# Reshaping a minibinder against a DUF6916 protein

Our target was a DUF6916 domain-containing protein from Nitrobacteraceae.

Target sequence: MVSSADLATLRIEDFAPHCDSVFEMQTAGGVVPLKLTQVSPAGASGRAGGAFSLLFVALAGPWLPQAIYPVKHPVLGVMEIFLVPVGPVPGGNGYHATFT

Starting binder sequence: SFYSEKEFAEFLEEIKKEAGLDKDELELIIKRLGRSQFESMFVLVLQNKVSLNDVAESLRDFAKRLQQ

The predicted pose of the binder on its target:
Amino acid sequence: MVSSADLATLRIEDFAPHCDSVFEMQTAGGVVPLKLTQVSPAGASGRAGGAFSLLFVALAGPWLPQAIYPVKHPVLGVMEIFLVPVGPVPGGNGYHATFT
Amino acid sequence: SFYSEKEFAEFLEEIKKEAGLDKDELELIIKRLGRSQFESMFVLVLQNKVSLNDVAESLRDFAKRLQQ
């Protein structure tokens, strides 16, 4: 299980092995499967290992608003992630997360 | 990062006011989300990728989930 403090220690290397795996976004309307399709460096920051970003693709369902969602992963645990919609992408609706 | 501690503190104060949160509520949210998530939100605001109001709205919604 991952708490809010544990998110501060995550690195791009923690997510890279899980590219193409499915994360479970918890919403008021139920669980939405998100496929992690991109893991990208985002330059220098105060984070050990540097800032990085993630692109998630919701494989089905309506557009969801920008919000902080609980996102579950079997290895990484539960993460409260600020997801920003970025429009349609191949496979569905894209959502961007930034870890600075 | 490309902002000062003072600028970050001002951001937190502004999103608290915009979200209608008191100090204790904001502190609980920061404990749950972690400072790094707020830093990421602030960077997105500085880059004009999200607005202050968008962040505040997201925090209001999160705060409501915590009250349940």

All structures and binding outcomes here were predicted, with no laboratory measurements behind them.

## 1. F62H

We began in the binder's fourth helix, with F62H. Judged against the starting design, our first parent, this mutant's predicted hold on the target was far looser. The phenylalanine had rested against the target's I68 and E80, and with histidine the model found no convincing way to dock the binder. A smaller, more polar ring was probably a poor partner for the greasy side chain of I68.

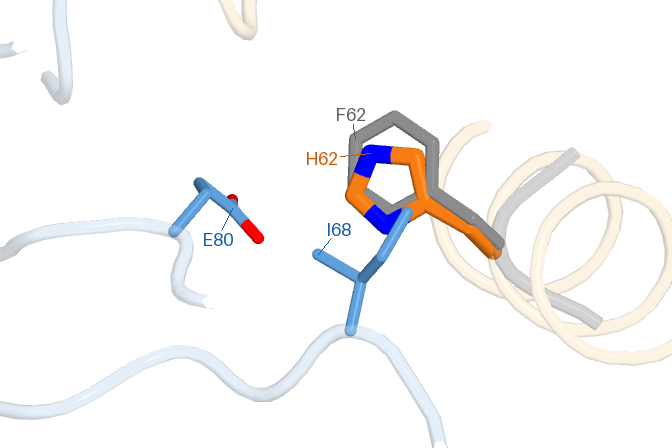
F62H is shown with the old side chain in gray, the new one in orange, and target residues I68 and E80 in blue. These views use one predicted model apiece and draw its polar contacts as dashes; some don't hold up in repeat predictions, and the text doesn't count them.

## 2. F2Y

When F2Y was introduced, the computed verdict for binding was essentially no change. Neither ring made a lasting contact with the target from this loop near the binder's N terminus, so the added hydroxyl apparently had little to do. Elsewhere, the binder's S58 picked up a contact with the target's A67, to no evident benefit. We kept the parent.

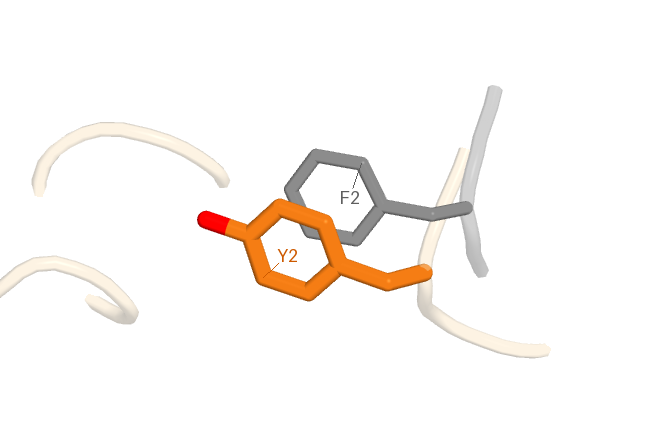
F2Y appears with no target residue near enough to draw.

## 3. S40M

Given S40M, in the third helix, the model expected greatly diminished binding. Consider what that serine had been doing: it hydrogen-bonded to the target's backbone at T98 and T100, and also to the T100 side chain. Methionine offered bulk and no hydroxyl, which may explain why this mutant could not be placed reliably.

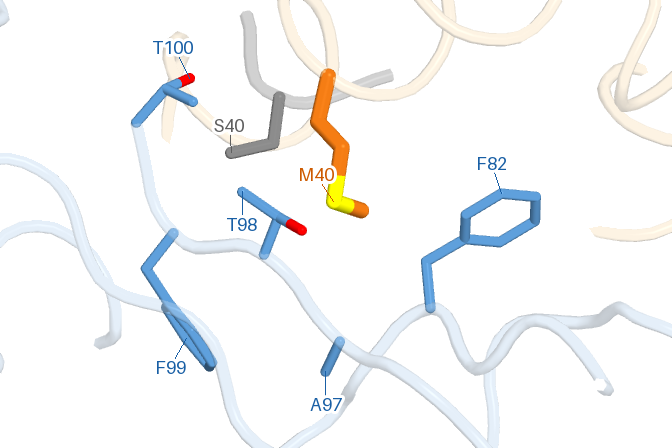
S40M is shown among target residues F82, A97, T98, F99 and T100.

## 4. D54I

With D54I, in the fourth helix, predicted binding weakened. The aspartate had only grazed the target's Q66, yet replacing it left the binding arrangement uncertain. Perhaps a branched hydrophobe was ill suited to this polar edge, although so faint a contact explained little.

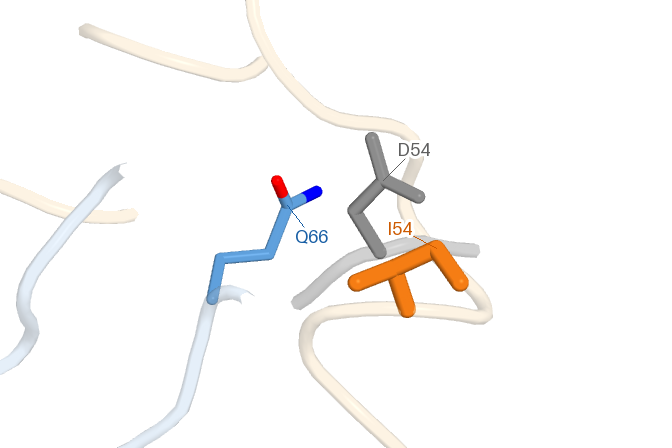
D54I is shown beside the target's Q66.

## 5. S58M

One helical turn along came S58M. In predicted binding, this mutant was severely impaired. The serine had nestled against the target's I68 and F82, whereas methionine yielded no trustworthy complex. You might have expected a hydrophobic side chain to suit those neighbours, but there was probably too little room for such a long one.

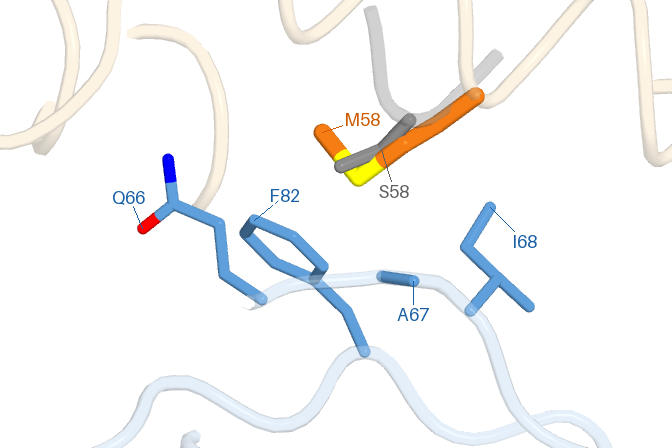
S58M is shown with target residues Q66, A67, I68 and F82.

## 6. S58I

Next was S58I, and compared with the parent, its modelled grip was looser. Again, serine's fit against the target's I68 and F82 gave way to an ill-defined complex. Isoleucine cost less than methionine had, but it too was bigger than serine, so crowding remained a plausible reading.

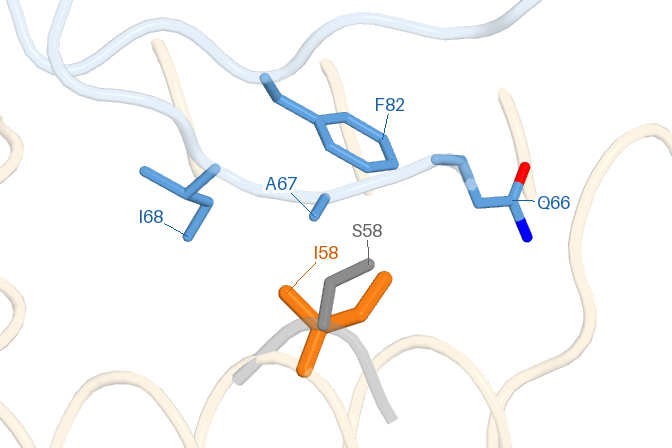
S58I appears alongside target residues Q66, A67, I68 and F82.

## 7. L33G

When L33G went into the second helix, the predicted verdict was a large impairment. Leucine had lain against the target's I68 and E80, and without it the model could not settle on a bound position. Glycine removed that packing surface and may also have loosened the helix.

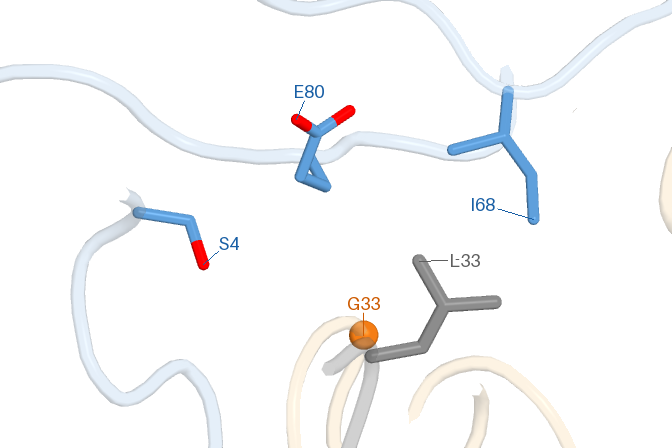
L33G is shown near target residues S4, I68 and E80.

## 8. R65W

For R65W, late in the fourth helix, the model expected diminished binding. Arginine had been busy on the target, hydrogen-bonding to the backbone of I68, leaning on P70 and forming a salt bridge with E80. The tryptophan mutant had no dependable docking, presumably because a rigid, neutral ring could not replace arginine's charge and reach. Our parent was therefore still the starting design.

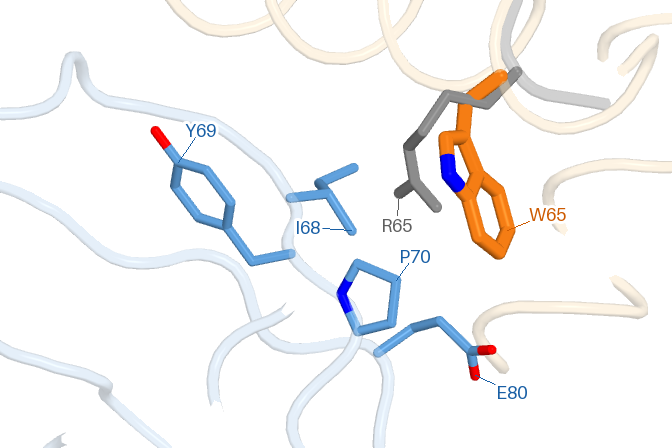
R65W is shown with target residues I68, Y69, P70 and E80.

## 9. E39S

With E39S, in the third helix, predicted binding improved. Glutamate had merely brushed the target's T100, while serine hydrogen-bonded to it through both backbone and side chain. A short, neutral residue seemed to fit better there.

The rest of the binder adjusted too. Its F2 gained contact with the target's S45, its Q37 lost a hydrogen bond to the target's E80 backbone, and its M41 came away from the target's I68. This mutant became the parent.

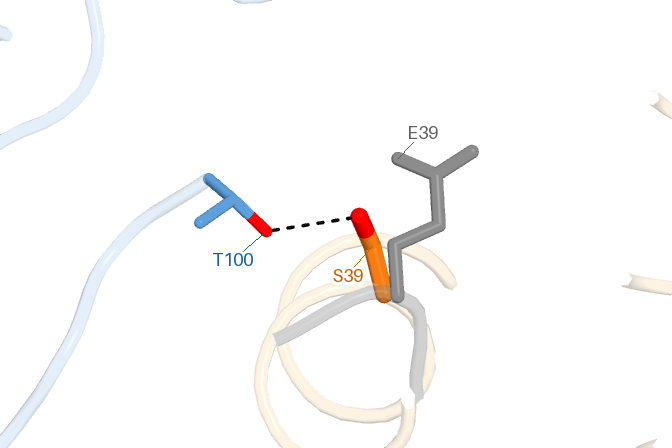
E39S is shown next to the target's T100.

## 10. V50L

V50L altered the loop between the third and fourth helices, and its computed binding was badly impaired. Valine had sat against the target's Q66, F82 and V84, but leucine gave no credible bound structure. Since both were hydrophobic, the likely trouble was leucine's extra length or different branching.

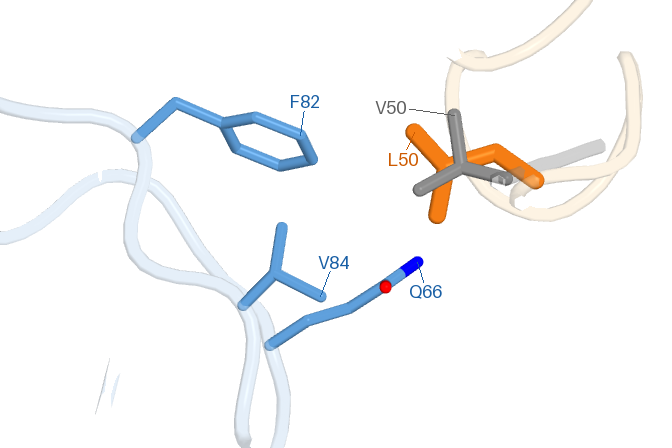
V50L appears with target residues Q66, F82 and V84.

## 11. A63Q

Then came A63Q, in the fourth helix. Judged against the parent, its predicted hold was far firmer. Neither alanine nor glutamine touched the target consistently, and the binder's S40 actually lost a hydrogen bond to the target's T100, so the contacts did not explain the gain. We carried A63Q forward with E39S.

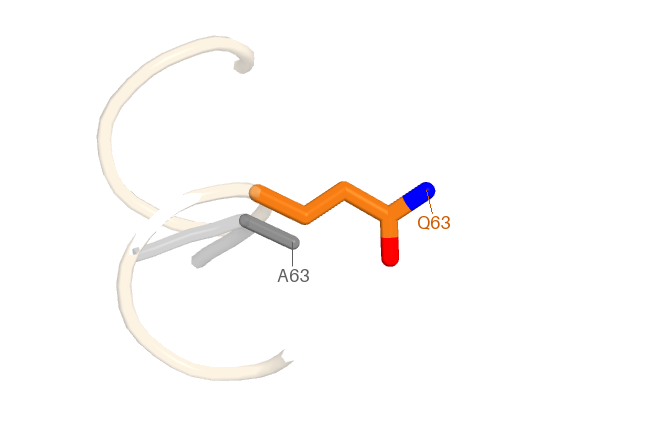
A63Q is shown with no target residue close enough to include.

## 12. A9L

When A9L was introduced into the first helix, the model's verdict was impaired binding. This position had no persistent contact with the target before or after, leaving us without an explanation at the interface. Alanine stayed.

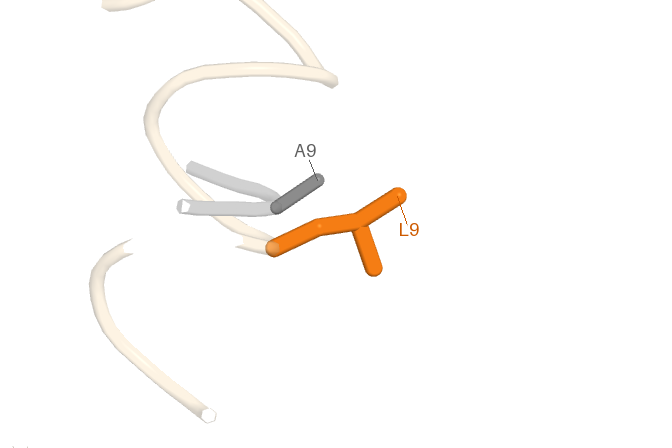
A9L is shown without target residues, as none lay close enough.

## 13. S36A

Given S36A, in the third helix, expected binding was sharply diminished. In the parent, this serine touched the target's A8 and hydrogen-bonded to its R47. Alanine kept only the A8 contact, suggesting that the hydroxyl mattered. Nearby, the binder's Q37 switched its hydrogen bond from the target's backbone at F82 to that at E80, and the binder's S40 lost its packing against the target's T98. Those shifts may have added to the cost.

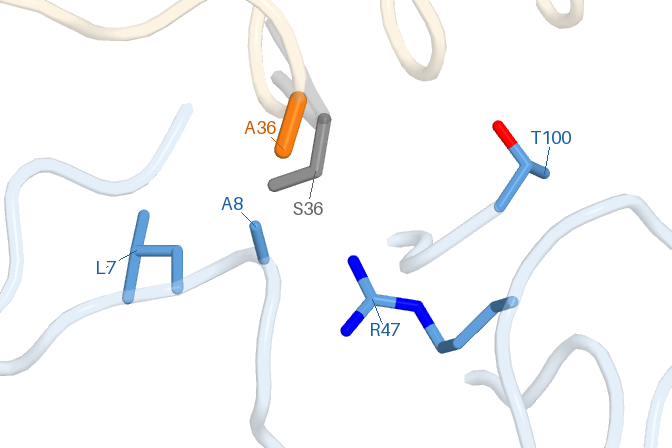
S36A is shown among target residues L7, A8, R47 and T100.

## 14. F62L

With F62L, back in the fourth helix, predicted binding weakened greatly. Leucine still reached the target's I68 but no longer its E80. The binder's R32 gained packing and a salt bridge with E80, while at the target's T100, the binder's S40 regained a hydrogen bond and its S39 lost the one made through its backbone. The new contacts evidently did not compensate. Taken with F62H, this suggested a need for a broad, nonpolar ring.

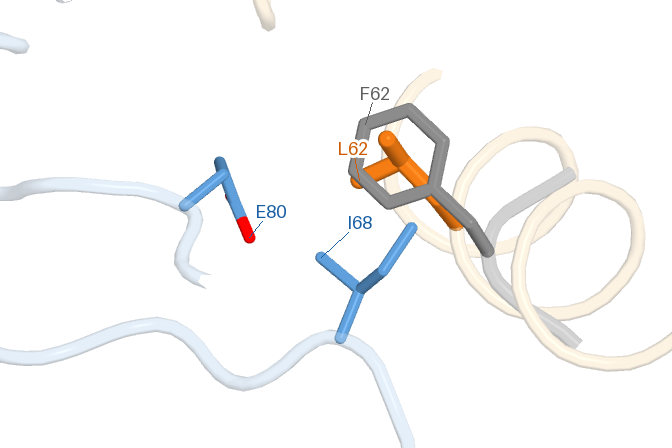
F62L is shown beside target residues I68 and E80.

## 15. S58A

We returned to position 58 with S58A, and in modelled binding this mutant was improved. Alanine lay against the target's I68 and F82 just as serine had. It probably suited those hydrophobic neighbours by shedding a hydroxyl, a costly group to bury, without adding the bulk of methionine or isoleucine. The change joined E39S and A63Q in the parent.

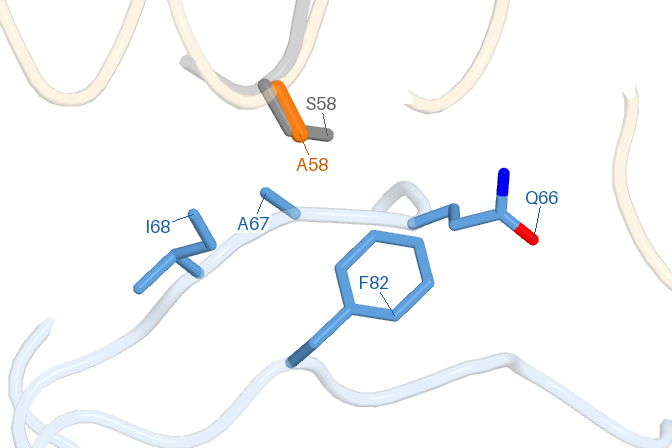
S58A is shown with target residues Q66, A67, I68 and F82.

## 16. A58W

Set against that new parent, the A58W mutant had a far looser predicted hold. Alanine's contacts with the target's I68 and F82 gave way to a complex the model could not resolve with confidence. That fitted our picture of a tight space, where every larger residue tried had fared worse.

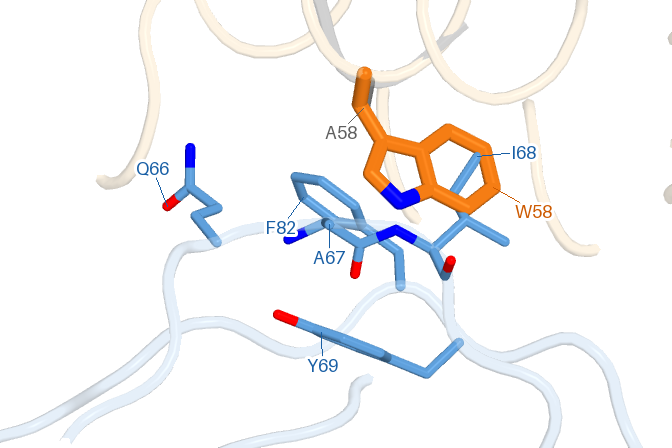
A58W is laid onto the parent's pose, with target residues Q66, A67, I68, Y69 and F82.

## The resulting design and its lessons

The best design overall was E39S/S58A/A63Q. It was predicted to bind far better than the start, and its interface was modelled with confidence.

Final binder sequence: SFYSEKEFAEFLEEIKKEAGLDKDELELIIKRLGRSQFSSMFVLVLQNKVSLNDVAEALRDFQKRLQQ

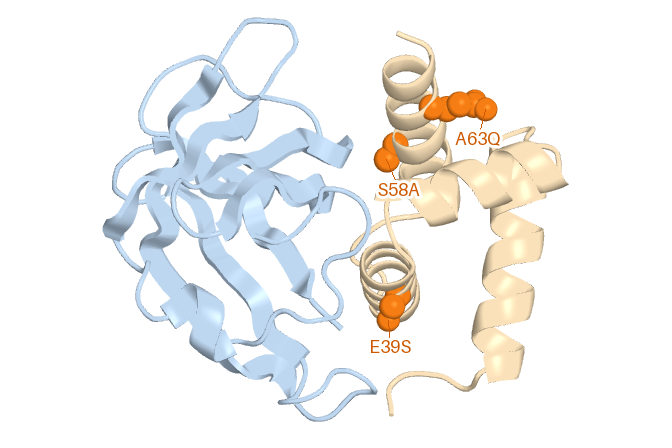
The whole final complex is shown with the target in pale blue, the binder in pale orange and the changed side chains as orange spheres.

So what did this target want? Around its I68, E80 and F82, the predictions favored closely fitted nonpolar side chains on the binder: leucine at 33, valine at 50, a small alanine at 58 and phenylalanine at 62. The binder's M41 and L44 also lay against F82, though neither was varied.

The predictions also favored specific polar partners. The binder's serines at 39 and 40 hydrogen-bonded around the target's T100, its S36 reached the target's R47, its D54 met the target's Q66, and its R65 paired with the target's E80. Away from the interface, glutamine at binder position 63 and alanine at 9 were preferred, for reasons the contacts did not reveal.

The things to avoid in the binder, by these predictions, were extra bulk at 40, 50 or 58, loss of the hydroxyl at 36, smaller side chains at 33 or 62, and hydrophobic replacements for the charged residues at 54 and 65.